# Design review: a nanobody against a putative Se/S carrier protein-like domain from Holophagaceae

Target sequence: MLLLATYPSTHAALRAEQRLKAAGFAVDLIPVPRQIRSSCGFCLLVETAGTEGPVRDSGPEGLWTVLDPLPGNPRRRYEPHP

Starting nanobody (VHH): QVQLVESGGGLVQAGGSLRLSCAASGISISNSRMAWYRQDPGKQRALVARISSSGTAAYDDSVKGRFTISRDNAKNTVHLQMNSLKPEDTAVYYCNAIPLLSDDSYWGQGTQVTVSS

Here is the predicted structure of the unmutated complex.
Amino acid sequence: MLLLATYPSTHAALRAEQRLKAAGFAVDLIPVPRQIRSSCGFCLLVETAGTEGPVRDSGPEGLWTVLDPLPGNPRRRYEPHP
Amino acid sequence: QVQLVESGGGLVQAGGSLRLSCAASGISISNSRMAWYRQDPGKQRALVARISSSGTAAYDDSVKGRFTISRDNAKNTVHLQMNSLKPEDTAVYYCNAIPLLSDDSYWGQGTQVTVSS
């Protein structure tokens, strides 16, 4: 499952990236999509293999599930992740 | 116009190997998250393997130790080496690209992998 995690600051996002990578997660730092409100301009894409605890412990202010694009539009979509 | 073209699928006996290739055009994969997904009939696509733009790989537990994802930025390709194949690995395999500087996600057409017992 691919999650998008937002953080309260760029420093928090960078720290979370480093910790999650060290814990063996597949993490990418990206600009926050225009569809998502965030306190800073960067967020993480995180691939989970069913274990979300470390992602939640990294201090995100928001989590979203990344959805496949609709037919004919390559744009990623997002829904809030409980 | 972005295209991802998978190749290398086919029929193979259990215990055998296949190497899938994904050739990208219209984007550079050097700044993209690249992944292989599988799809079973009537189900959503499931992650098999992904490789970050920096080359860090992650795998579904069912394929760890058997499959290896790799990227070749100079050739704009990504590969999935599939060893010790099992009948349950039978699926359509899709290449996925997420360019990190855009809001887009791209999918290939898929390549069939069939593992006979």

The site on this Holophagaceae protein spanned a strand surface, including L2, D28, I30 and E47, and neighboring loops carrying A26 and P74 to R76. The nanobody's CDR1 and CDR2 met the surface around target L2, D28 and E47, while CDR3 ran from I30 to the R76 loop. Numbering is sequential along each chain, without an antibody scheme.

All structures and binding effects here were computed, and none was tested experimentally. Each design changed the nanobody and was compared with the incumbent, the best design up to that point.

## 1. R50->D and L100->P

In CDR2, R50 had a salt bridge to target D28, a hydrogen bond to the V27 backbone and contact with A26. In CDR3, L100 lay against target D28 and I30. Replacing both brought a large predicted loss, with no reliable pose. Aspartate may have been repelled by D28, and proline may have distorted the loop.

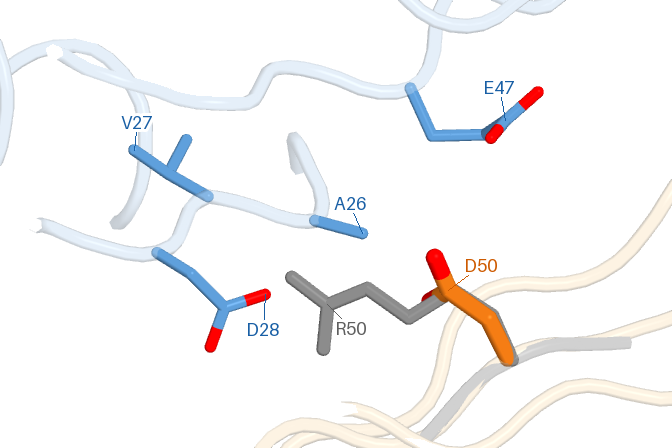
R50->D laid onto the earlier pose near target A26, V27, D28 and E47, with the old side chain gray, the new one orange and target residues blue. In every panel, a dashed line is a polar contact in that particular model; the text counts only contacts that most of the models share.

## 2. R33->T, R50->N and D104->E

CDR1's R33 touched target L2 and paired with E47, R50 paired with D28, and CDR3's D104 contacted P74 and R76. The design was predicted to bind more weakly, and its placement was uncertain. Removing both arginines plausibly left the target's two acids without partners.

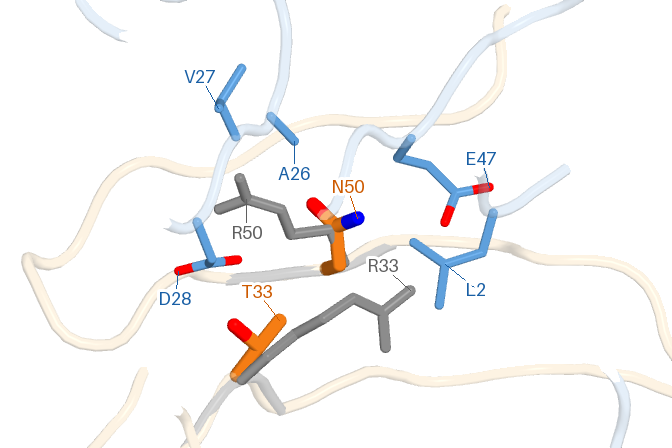
R50->N and R33->T laid onto the earlier pose near target L2, D28 and E47.

## 3. L100->M and D103->V

L100 rested on target D28 and I30. D103, also in CDR3, touched target P33 and R75 and made a backbone hydrogen bond with R76. Predicted affinity fell sharply. No dependable pose emerged, so contacts could not explain the loss.

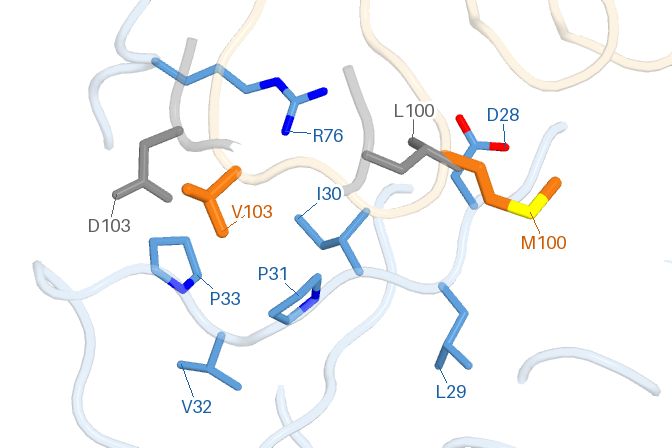
L100->M and D103->V near target D28, I30, P33 and R76.

## 4. S53->E and A58->L

Within CDR2, S53 grazed target D28 and A58 sat against A26. Together the changes were predicted to impair binding. The pose was unresolved, though an acid beside D28 or extra bulk beside A26 could have been responsible.

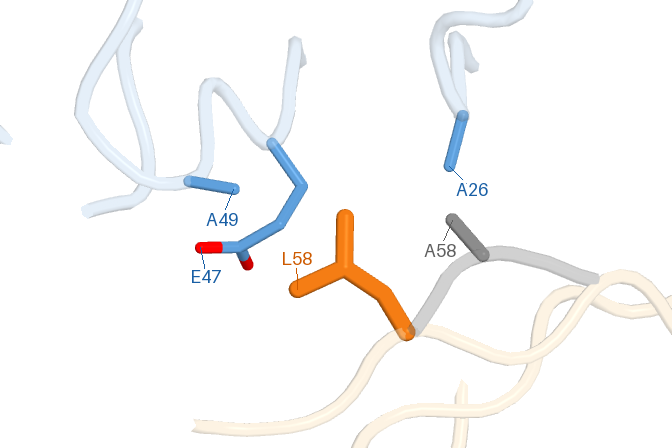
A58->L near target A26, E47 and A49.

## 5. S105->Y

CDR3's S105 nestled against target P69 and R76, its backbone hydrogen-bonded to that of P74. Tyrosine was predicted to be damaging. No trustworthy pose remained, perhaps because the ring was too large for such a close approach.

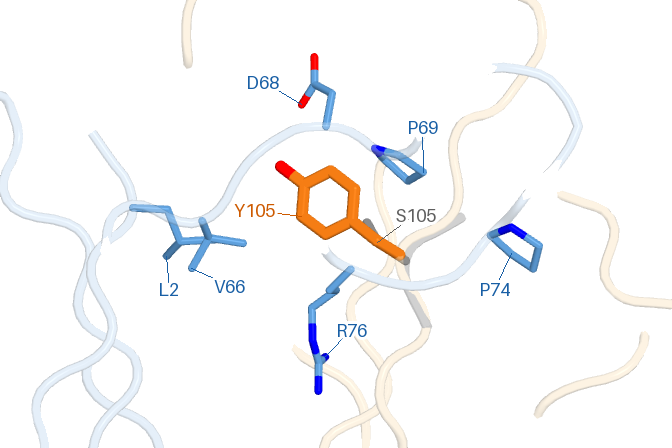
S105->Y near target P69, P74 and R76.

## 6. P99->D

P99 in CDR3 only brushed target R76. Aspartate was predicted to be tolerated, with no clear advantage, and the incumbent stayed. D99 made a backbone hydrogen bond to R76, while binder R33 and L101 lost contact with target L2 and P31, respectively. These effects may have canceled.

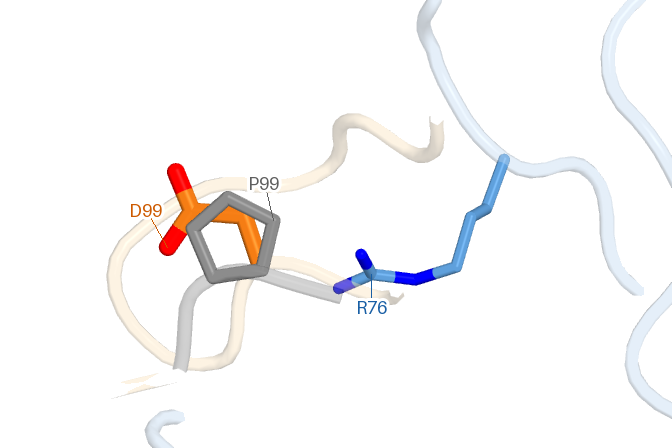
P99->D beside target R76.

## 7. R50->H and Y106->E

R50 engaged target A26, V27 and D28, while CDR3's Y106 leaned on P74. The result was a predicted loss without a credible pose. Histidine, shorter and mostly uncharged, probably could not replace the arginine's salt bridge, although losing the tyrosine ring may also have mattered.

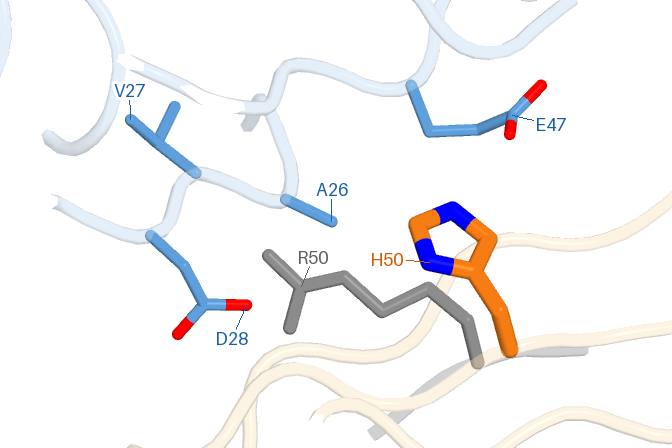
R50->H near target A26, V27, D28 and E47.

## 8. R33->K and L100->I

R33 contacted target L2 and E47, and L100 covered D28 and I30. Though conservative, the pair was predicted to impair binding severely. The complex could not be modeled with confidence, leaving the cause unexplained. Every design replacing L100 had fared very poorly, but each carried a second change.

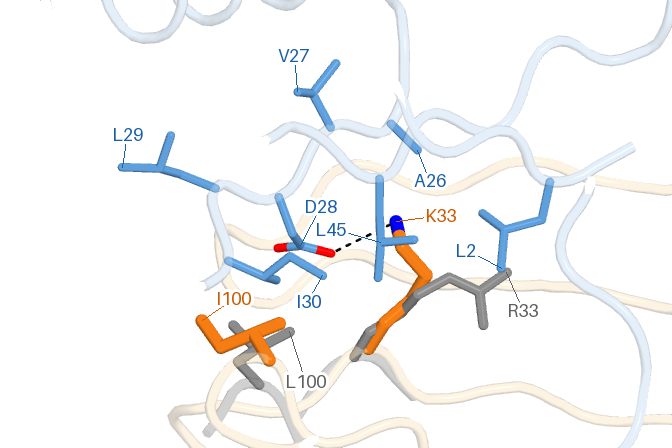
L100->I and R33->K near target L2, D28, I30 and L45.

## 9. I98->F

CDR3's I98 touched only target R76. Phenylalanine was predicted to improve binding, and this design became the incumbent. F98 kept R76 and reached target L2 and L45, suggesting that the larger ring covered additional nonpolar surface. Binder D104 also gained a salt bridge and a backbone contact with target R75, while D103 left P33.

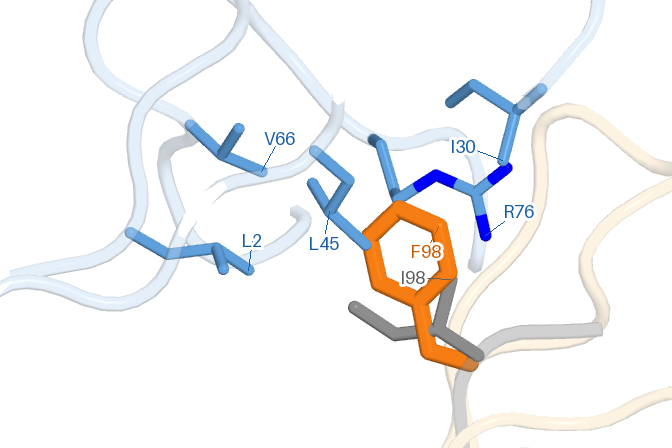
I98->F near target L2, L45, V66 and R76.

## 10. R33->L and T56->I

R33 had contacted target L2 and formed a salt bridge with E47, whereas CDR2's T56 had no persistent contact. Predicted affinity rose substantially, and both changes passed into the new incumbent.

L33 settled against target L2 and L45, and I56 against K21, G24, F25 and A26. Binder R50 now touched L2 and took over the salt bridge to E47, while S52 replaced it against A26. Added nonpolar packing, with E47 still paired, probably explained the gain, but neither change was tested alone.

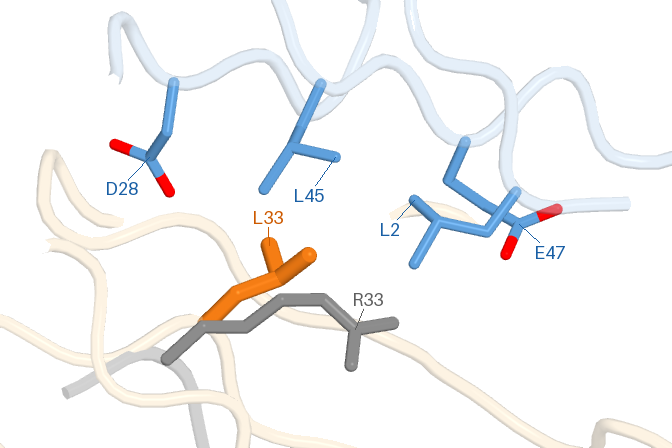
R33->L near target L2, D28, L45 and E47.

## 11. P99->S and D104->E

In the incumbent, the P99 backbone hydrogen-bonded to target R76, as did that of D104, which also touched P74. The pair was predicted to weaken binding. Both replacements preserved those contacts, and binder D103 gained bonds to target R76 and Y78, although L101 lost P31. The contacts offered no clear explanation.

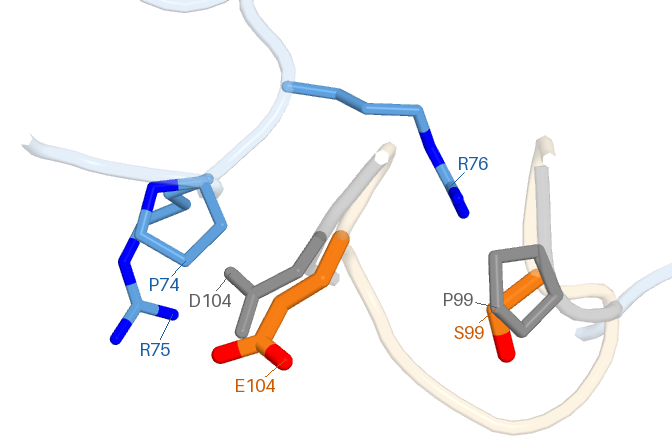
D104->E and P99->S near target P74, R75 and R76.

## 12. S54->D and F98->Q

CDR2's S54 lay at the fringe of target K21 and D28, while F98 by now contacted L2, L45, V66 and R76. A large predicted loss followed. D54 formed a salt bridge with K21 but sat near the like charge of D28. Q98 hydrogen-bonded to R76 and gave up the nonpolar contacts. Either repulsion or lost packing could have contributed.

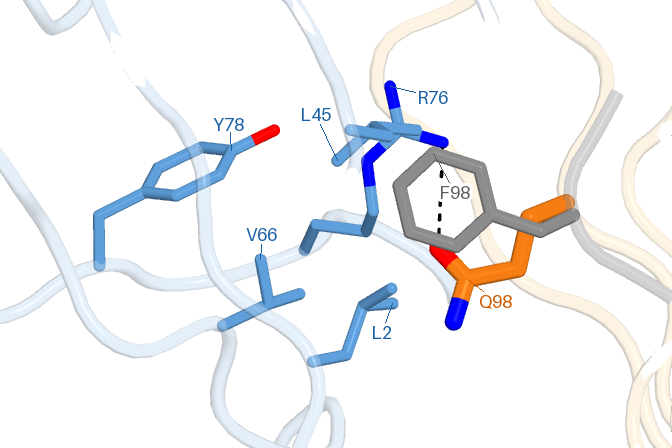
F98->Q near target L2, L45, V66 and R76.

## 13. S54->D

This design changed only S54, which had skimmed target K21 and D28. It was predicted to bind much more weakly. The nanobody adopted a different pose, in which D54 had no lasting contact. Repulsion from D28 was a plausible cause, and this change alone might have accounted for the loss in design 12.

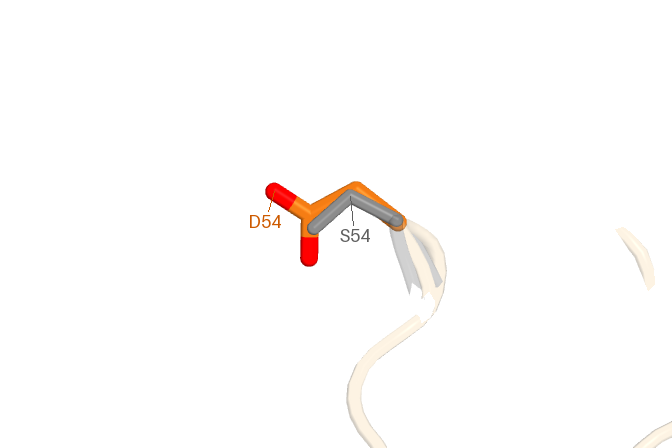
S54->D with the old binder laid onto the new pose and no target residue close enough to draw.

## 14. I56->A and Y106->I

I56 covered target K21 and G24 to A26, and Y106 rested on P74. The changes were predicted to be highly damaging. A56 scarcely reached F25 and A26, and I106 made no stable contact. Losing packing in two places apparently outweighed new contacts from binder D103 to target R75 and from S105 to P69.

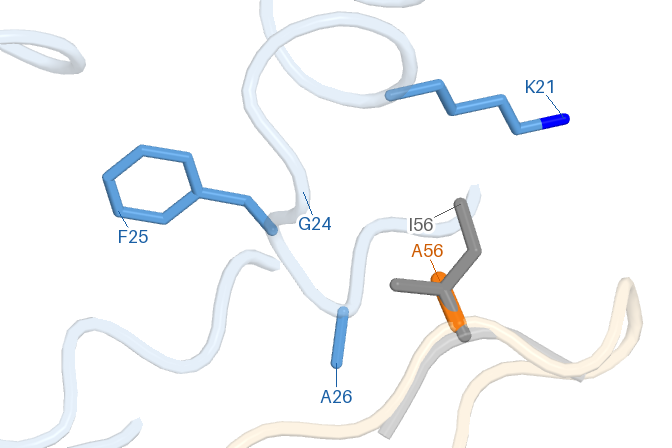
I56->A near target K21, G24, F25 and A26.

## 15. S102->T

CDR3's S102 hydrogen-bonded to target R76 through its backbone. Threonine left predicted affinity essentially unchanged and was not adopted. The bond survived, as expected for a main-chain interaction, although binder L101 lost contact with target P31.

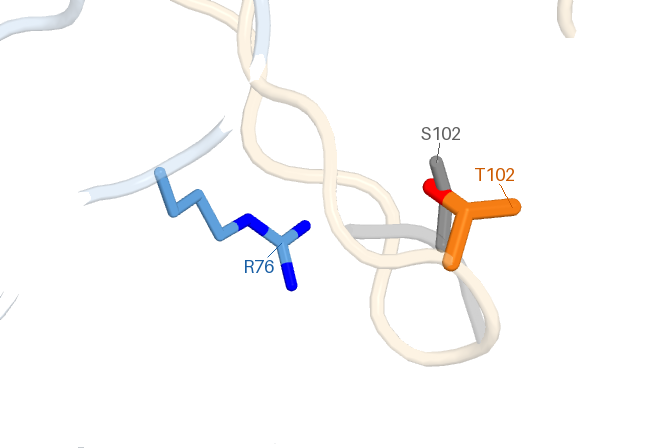
S102->T beside target R76.

## 16. I56->T, F98->D and P99->D

I56 lay on target K21 and G24 to A26, F98 contacted L2, L45, V66 and R76, and the P99 backbone bonded to R76. This combination was predicted to bind more tightly and became the incumbent.

T56, the starting residue restored, kept G24 to A26 but lost K21. D98 traded nonpolar contacts for a salt bridge with R76, and D99 retained the backbone bond. Binder D103 gained a salt bridge with R76, a hydrogen bond to Y78 and contact with P33, while L101 left P31. Acids gathering around the arginine probably helped, suggesting that position 98 could work through either packing or charge. No single change could be credited.

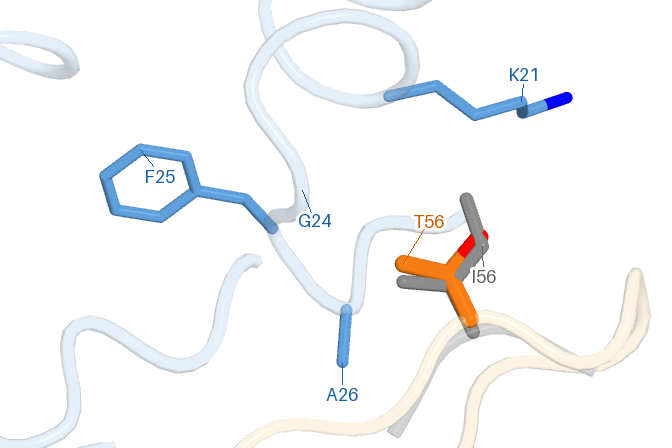
I56->T near target K21, G24, F25 and A26.

## 17. A57->R and D103->L

CDR2's A57 just reached target G24. D103 touched target P33 and R75 and bonded to R76 and Y78. Predicted affinity fell, so the incumbent stood. R57 made only glancing contacts. L103 lay against I30 and P33 and kept the backbone bond to R76, but lost the salt bridge and the Y78 hydrogen bond. Binder T56 also shifted from target G24, F25 and A26 to K21. Either disruption could have contributed.

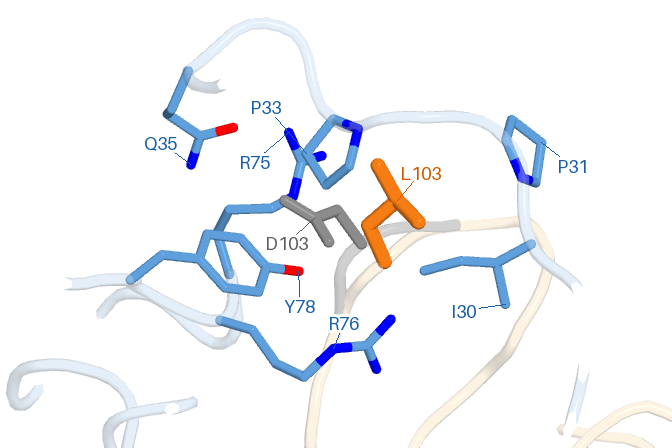
D103->L near target I30, P33, R76 and Y78.

## The best design and what the target favors

Design 16 was the best overall, with a confidently modeled interface and a large predicted gain over the start. Its net changes were R33->L, I98->D and P99->D.

Final sequence: QVQLVESGGGLVQAGGSLRLSCAASGISISNSLMAWYRQDPGKQRALVARISSSGTAAYDDSVKGRFTISRDNAKNTVHLQMNSLKPEDTAVYYCNADDLLSDDSYWGQGTQVTVSS

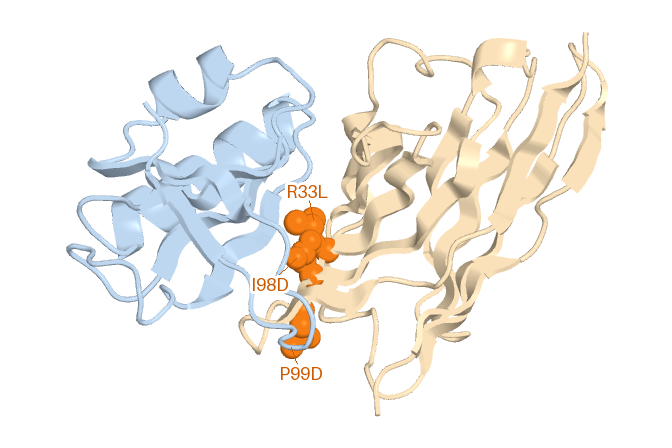
The whole final complex, target pale blue and binder pale orange, with side chains that differ from the start as orange spheres.

The predictions favored an acidic CDR3 around target R76, with binder D98 and D103 forming salt bridges and positions 99 and 102 to 105 supplying backbone hydrogen bonds to that loop. Phenylalanine at 98 offered an alternative by reaching target L2 and L45. On the strands, they favored binder L33 against L2 and L45, R50 paired with E47, and L100 over I30. Binder position 56 covered target G24 to A26 with threonine or isoleucine, and Y106 covered P74. Most of these preferences rested on combined changes.

The clearest things to avoid, each predicted to be damaging alone, were aspartate at binder position 54, near target D28, and a bulky tyrosine at 105. Replacing R50, L100, D103, D104 or Y106 also accompanied predicted losses every time, though always alongside other changes.